# A helical minibinder against a Balneolaceae cytochrome c domain

The starting design was a 76-residue minibinder that rested its second and third helices, and the loop between them, on a largely helical face of a cytochrome c domain-containing protein from Balneolaceae.

Target sequence: MFDKISPAKTLYLGLTFIFCAFITIQCTTEQPNNDSSASQQEAQKAKEDTPELADAMGQLQTYLHKYALAVEAKNHELATFYFHEVRASSEGIKENIPGYEGYDIERFMTMMFDPAVEPVEKALANKNWDEVRQKTIDLVDSCNSCHNATAHGFVKIKPGFNNNPFNQDFSAPE

Starting design: SERHEALVEELLGLVAELRRKAAGQPKISKDTAFLLDMFAPDKDASAYSDSALEILRDAVRKLIAAIDAGTDDEDN

A model of the two together, with the target as the first chain:
């Protein structure tokens, strides 16, 4: 008559049954889409896989590198295009990956990355290439400062102004 | 470097002022809370570059001004 003394084992059995019952309930969802295609498009876009932070930072880094190559070539249209992609990529990170390993990535980017973006855009608008180059270096320093602050200081970004590893011609039009 | 050390000292002094002013508030912004945590006593402010320290110093100054103006009580 000692089979009643193990309440912890009984608790585990009960939890297992409840878990299995939850799985069965999910099979009955039938909700037709009966409204605007704009709502369906928004829902489908929201269902896209949230990229891992490393993959999203890799994409940002690729656009930043291509931007820097366009700056070195003084290709204003291409530099402006790739910097727009840098900015769009950073906004995507804040929206889709706001936290990582307990770090508030959205706040780090808002407080450290975003303030370094505006001086680059101002310098590009003025076509001041020496200032563009300097503000780009400052932006890369903000990237690396955030990596240091999030225990990722072994990840160090460089601007890459003079290293073209792509199958692309960055030279300015005549 | 002497400039780096001066920036760190200036920033930490401003963070201490921000912390004192925030303690007197019923509510503070997410940005104020984040900056106070970023520069908690166990954190190493000297790990940031000079340009990052300048950005953060300017951010702390703006948050102090927002508290003084009574506008640091909502999300930014």
């Amino acid at each position: 008559m000692f089979d009643k003394i193990s309440p912890a084992k009984t608790l585990y059995l009960g939890l297992t049954f409840i878990f299995c019952a939850f799985i069965t309930i999910q099979c009955t969802t039938e909700q037709p889409n009966n409204d605007s295609s704009a709502s369906q498009q928004e829902a489908q876009k929201a269902k896209e896989d949230t990229p891992e932070l490393a993959d999203a930072m890799g994409q940002l880094q690729t656009y930043l590198h291509k931007y820097a190559l366009a700056v070195e070539a003084k290709n204003h249209e291409l530099a402006t295009f790739y910097f727009h992609e840098v900015r769009a990529s950073s906004e995507g990170i804040k929206e889709n990956i706001p936290g990582y390993e307990g770090y508030d990535i959205e706040r780090f980017m808002t407080m450290m990355f975003d303030p370094a973006v505006e001086p680059v855009e101002k310098a590009l608008a003025n076509k001041n290439w020496d200032e563009v180059r300097q503000k780009t270096i400052d932006l890369v320093d903000s990237c690396n400062s955030c990596h240091n602050a999030t225990a990722h200081g072994f990840v160090k970004i460089k601007p890459g102004f003079n290293n073209n590893p792509f199958n692309q011609d960055f030279s300015a039009p005549e | 470097s002497e400039r780096h050390e001066a920036l760190v000292e200036e920033l930490l002094g401003l963070v201490a002022e921000l912390r004192r002013k925030a303690a007197g508030q019923p509510k503070i912004s997410k940005d104020t809370a984040f900056l106070l945590d970023m520069f908690a006593p166990d954190k190493d402010a000297s790990a940031y570059s000079d340009s990052a320290l300048e950005i953060l110093r300017d951010a702390v100054r703006k948050l102090i001004a927002a508290i003084d103006a009574g506008t640091d009580d909502e999300d930014n």

On helix 2 of the binder, D31 formed a salt bridge with target R107, while F34, L35 and M38 covered the patch around target F108 and M111. In the loop, Y48 lay against target M112 and A149, and S49 hydrogen-bonded to target S145. Helix 3 placed S51 by target D138, I55 on target P115 and A116, and L56 on target M112.

All structures and binding outcomes here are computed predictions, with no affinity measurements behind them. Each step made one edit to the best design so far, called the reference.

## The loop and helix 2

The first step, A47H, changed a loop alanine that only grazed target N148. The edit was predicted to be tolerated, with no real gain, and the reference stayed as it was. Histidine made equally marginal contact with N148, so its extra bulk apparently added little to the interface.

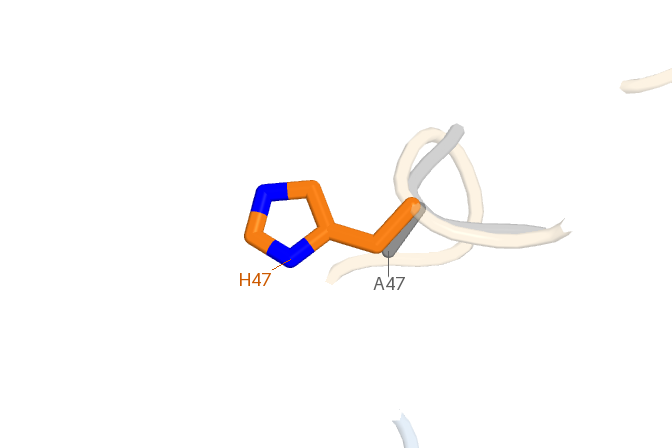
Close-up of A47H, with the old side chain gray and the new one orange; target residues, blue in other close-ups, are too distant to be drawn. The close-ups each come from a single predicted structure, whose polar contacts are dashed; a bond that most other predictions lack is treated as absent in the text.

D31R reversed the charge of the aspartate that paired with target R107 and leaned on target M111. This variant was expected to be a much weaker binder. The arginine scarcely reached either residue, probably because an attraction to R107 had become a repulsion.

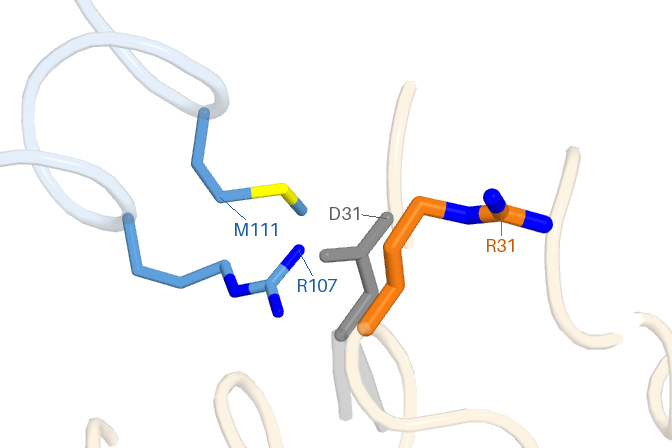
D31R beside target R107 and M111.

F34Y added a hydroxyl to the ring that sat among target D104, R107, F108 and M111. The edit was predicted to be severely damaging. The variant could not be placed on the target with confidence, so its contacts were unknown, but the site may have had no room for a longer ring with a polar tip.

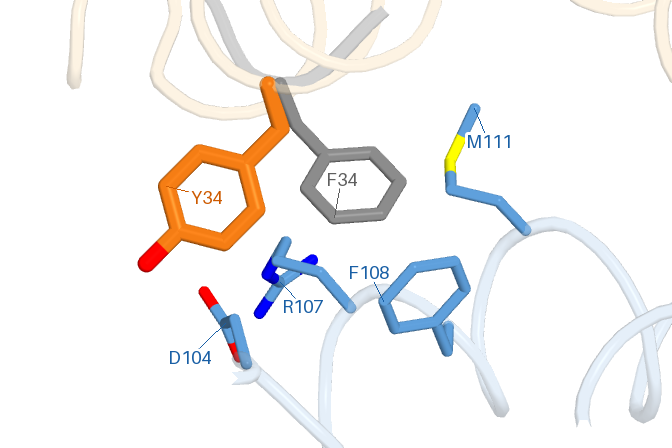
F34Y overlaid on the reference pose, with target D104, R107, F108 and M111.

## Helix 3 and the neighboring hydrophobic patch

A52Q lengthened a helix 3 alanine that just brushed target M112 and S145. The result was expected to be a stronger binder and became the reference. Glutamine hydrogen-bonded to the backbone of M112 and packed against target M112, S142 and S145, which suggests that it filled a gap while finding a partner for its amide. Elsewhere, binder M38 gained contact with target M112, and binder K30 came close to the like charge of target R107.

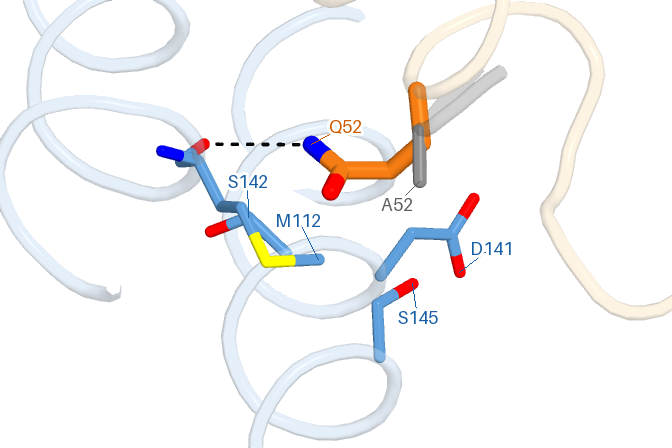
A52Q among target M112, D141, S142 and S145.

I55L moved the branch point of the side chain resting on target P115 and A116. Predicted binding was essentially unchanged, and the edit was not carried forward. Leucine kept both contacts, and binder S51 gained a hydrogen bond to target D141 without evident benefit. The surface seemed to accept either aliphatic shape.

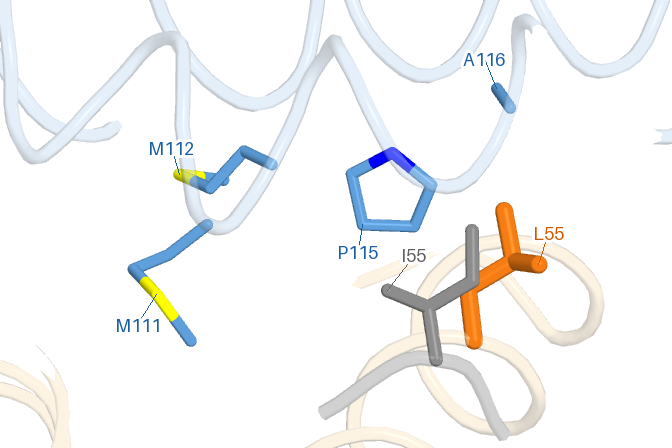
I55L with target M111, M112, P115 and A116.

F34K put a lysine in place of the phenylalanine, which now touched target R107, F108 and M111. A far weaker binder was expected, and no reliable bound arrangement emerged. A positive charge would plausibly be costly against nonpolar F108 and M111, particularly next to R107.

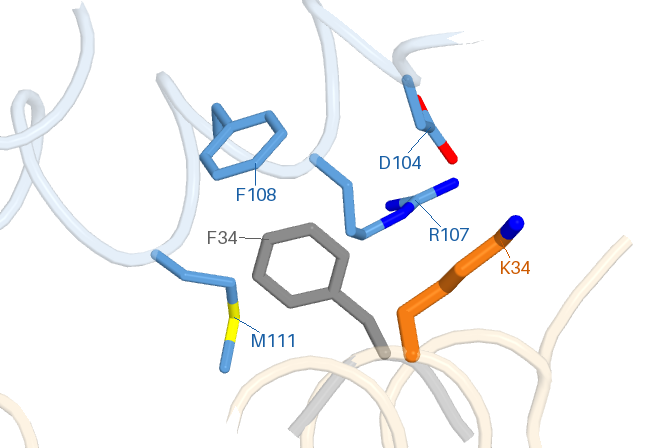
F34K superimposed on the reference pose, beside target D104, R107, F108 and M111.

With I55Q, an amide replaced the hydrocarbon lying on target P115 and A116. This edit was predicted to be damaging. Glutamine still reached both residues, so the likely cause was the nature of the contact: proline and alanine side chains offer an amide no hydrogen bonds to repay the loss of water.

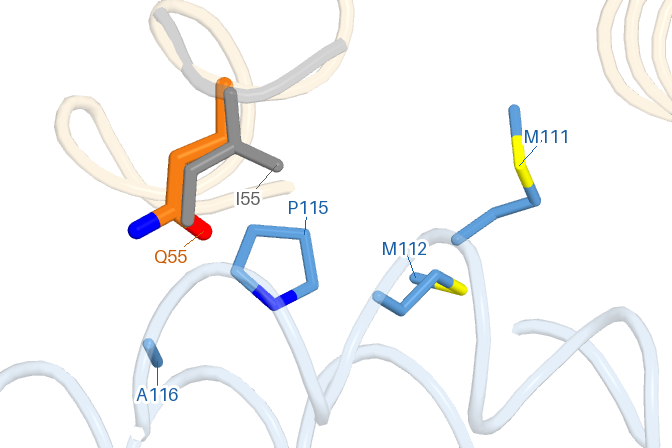
I55Q near target M111, M112, P115 and A116.

F34D exchanged the ring against target R107, F108 and M111 for a short acid. The predicted damage was severe, and the model could not settle on a pose. Although R107 might have attracted aspartate, losing the nonpolar cover over F108 and M111 presumably mattered more.

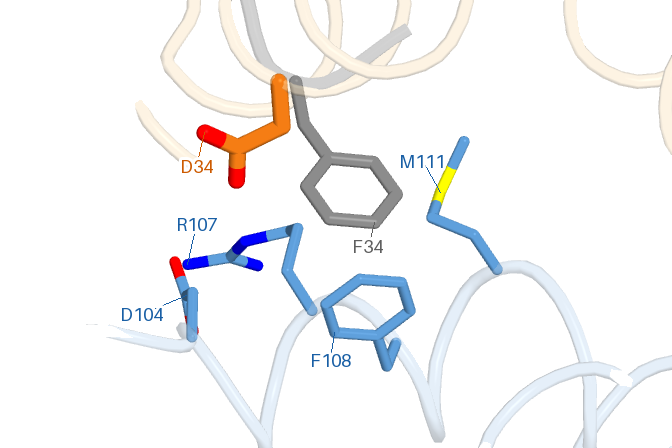
F34D laid onto the reference pose, with target D104, R107, F108 and M111.

## Around target D138, M112 and S145

S51D introduced a negative charge where serine had rested against target D138. The variant was expected to be a weaker binder. Aspartate kept that contact but sat close to the negative charges of both D138 and D141 on the target, making repulsion the likely explanation. Binder M38 also lost its contact with target M112.

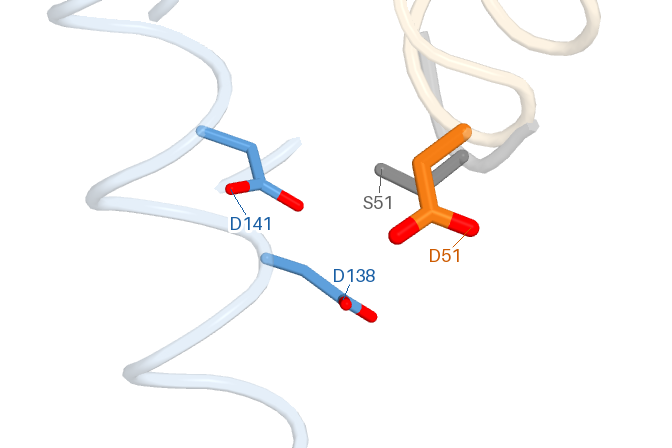
S51D next to target D138 and D141.

Q52G removed the side chain that bonded to the backbone of target M112 and packed against that residue, S142 and S145. The edit was predicted to be highly damaging. Glycine made no lasting contact with the target, and binder M38 again parted from M112. Besides leaving a gap, glycine may have loosened helix 3.

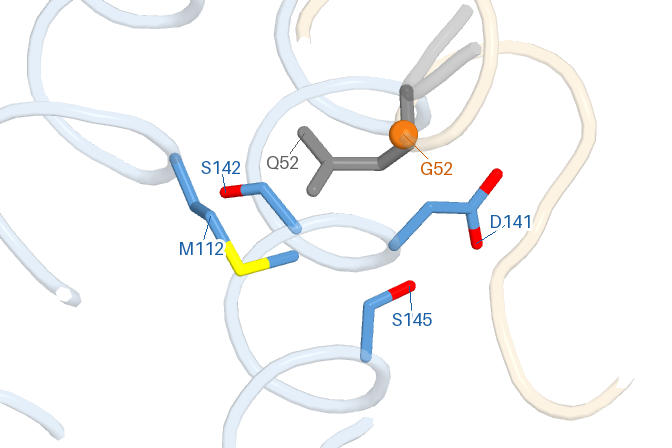
Q52G with target M112, D141, S142 and S145.

Q52L replaced the same hydrogen-bonding glutamine, between target M112, S142 and S145, with a nonpolar residue of similar size. The prediction was a weaker binder. Leucine still touched M112 but lost the hydrogen bond and both serine contacts. Its milder penalty compared with glycine suggested that a helix-friendly, space-filling residue supplied only part of what glutamine offered.

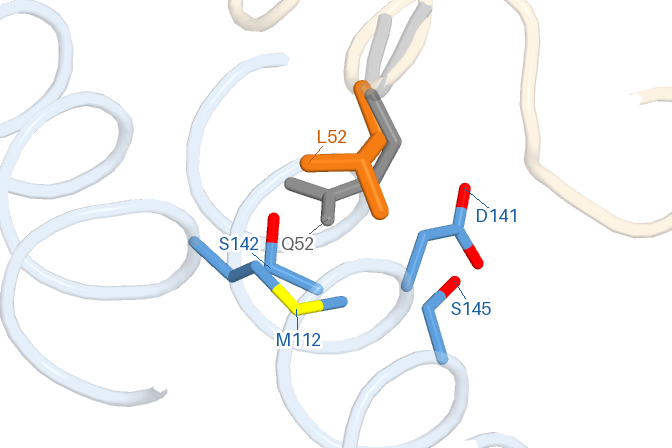
Q52L facing target M112, D141, S142 and S145.

## Helix 2 against target R107 and M111

F34I substituted a smaller, branched side chain for the ring on target R107, F108 and M111. The edit was predicted to be strongly advantageous, and it joined A52Q in the reference. Isoleucine kept the contacts with F108 and M111, and the surrounding interface shifted. Binder K30 left target R107 for a salt bridge with target D104, binder M38 reached target A149, and binder Y48 hydrogen-bonded to target N148. Binder Y48 and Q52 both stopped packing against target M112, although Q52 kept its backbone hydrogen bond. A compact hydrophobic residue may have let the binder seat better while still covering the nonpolar patch.

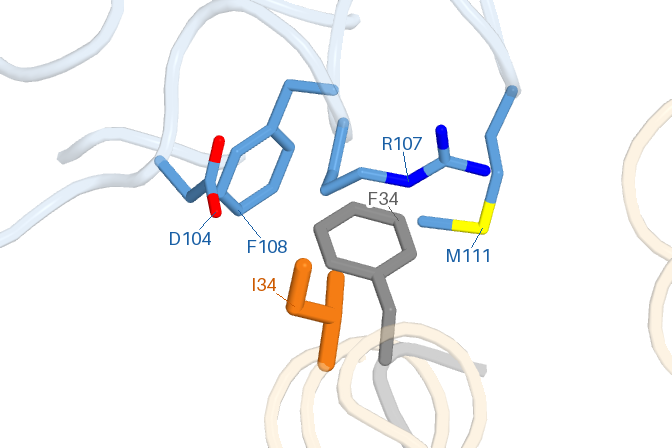
F34I among target D104, R107, F108 and M111.

D31Y placed an aromatic ring where aspartate formed the salt bridge with target R107 and touched target M111. This variant was expected to be a much weaker binder, and its position on the target was uncertain. Together with D31R, the result pointed to a need for the charge pair, although both replacements were also much bulkier than aspartate.

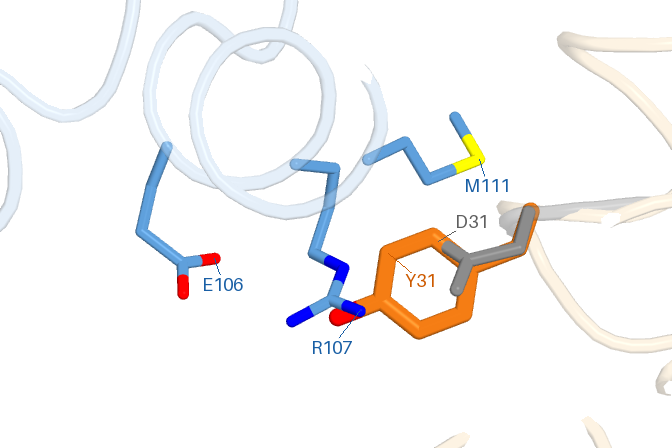
D31Y overlaid on the reference pose, near target E106, R107 and M111.

## The junction of the loop and helix 3

Q52H changed the glutamine that bonded to the backbone of target M112 and lay against target S142 and S145. The edit was predicted to be very damaging. Yet histidine retained all of these contacts, added packing against M112 and hydrogen-bonded to S145, while binder Y48 lost its hydrogen bond to target N148. The contacts alone did not explain so large a penalty.

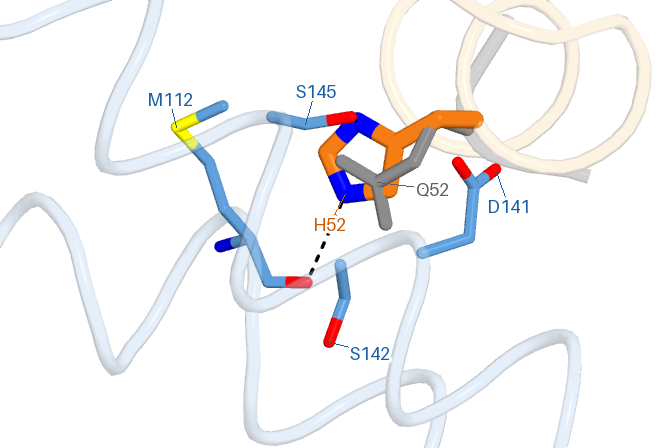
Q52H beside target M112, D141, S142 and S145.

S49P altered a loop serine that, in the current reference, touched and hydrogen-bonded to target D141. A stronger binder was expected, and the edit was kept. Proline gave up the hydrogen bond but stayed against D141, and binder L56 regained contact with target M112. By restricting the backbone, proline may have held the loop in a shape suited to binding.

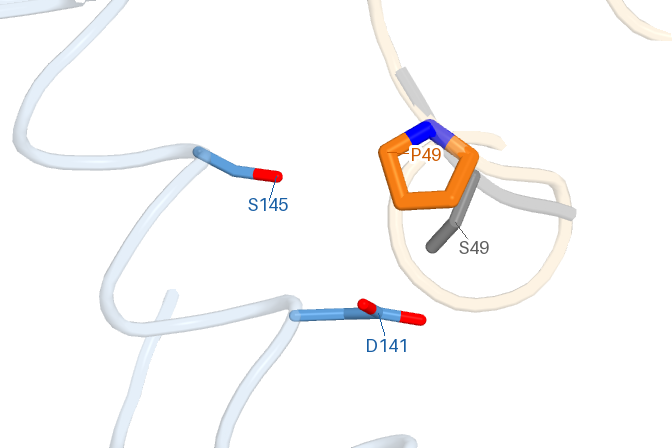
S49P with target D141 and S145.

## The interface as a whole

The best design combined F34I, S49P and A52Q. It was expected to be a far stronger binder than the starting design, and its interface was modelled with confidence.

Final design: SERHEALVEELLGLVAELRRKAAGQPKISKDTAILLDMFAPDKDASAYPDSQLEILRDAVRKLIAAIDAGTDDEDN

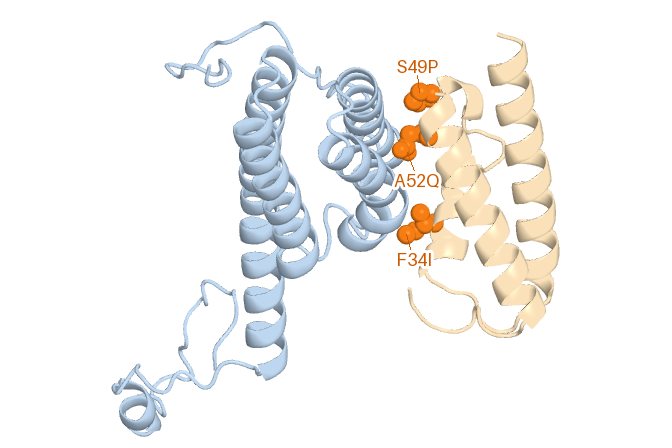
The final complex, with the target pale blue, the binder pale orange and the side chains changed by F34I, S49P and A52Q shown as orange spheres.

The predictions favored an interface carried by binder positions 31, 34 and 52. Position 31 did best with aspartate opposite target R107, and position 34 with compact, nonpolar isoleucine on target F108 and M111. Position 52 preferred glutamine, which reached the backbone of target M112 and fitted against target S142 and S145. In support, the predictions favored proline at 49 and either isoleucine or leucine at 55. Binder L35, M38 and L56 supplied further nonpolar packing, and K30 and Y48 made polar links, but none of these was varied.

The predictions argued against arginine or tyrosine at 31, tyrosine or a charge of either sign at 34, an acid at 51 beside target D138 and D141, and a polar amide at 55. At 52, small residues, leucine and histidine all fell short of glutamine, even though histidine could bond to the same stretch of target backbone.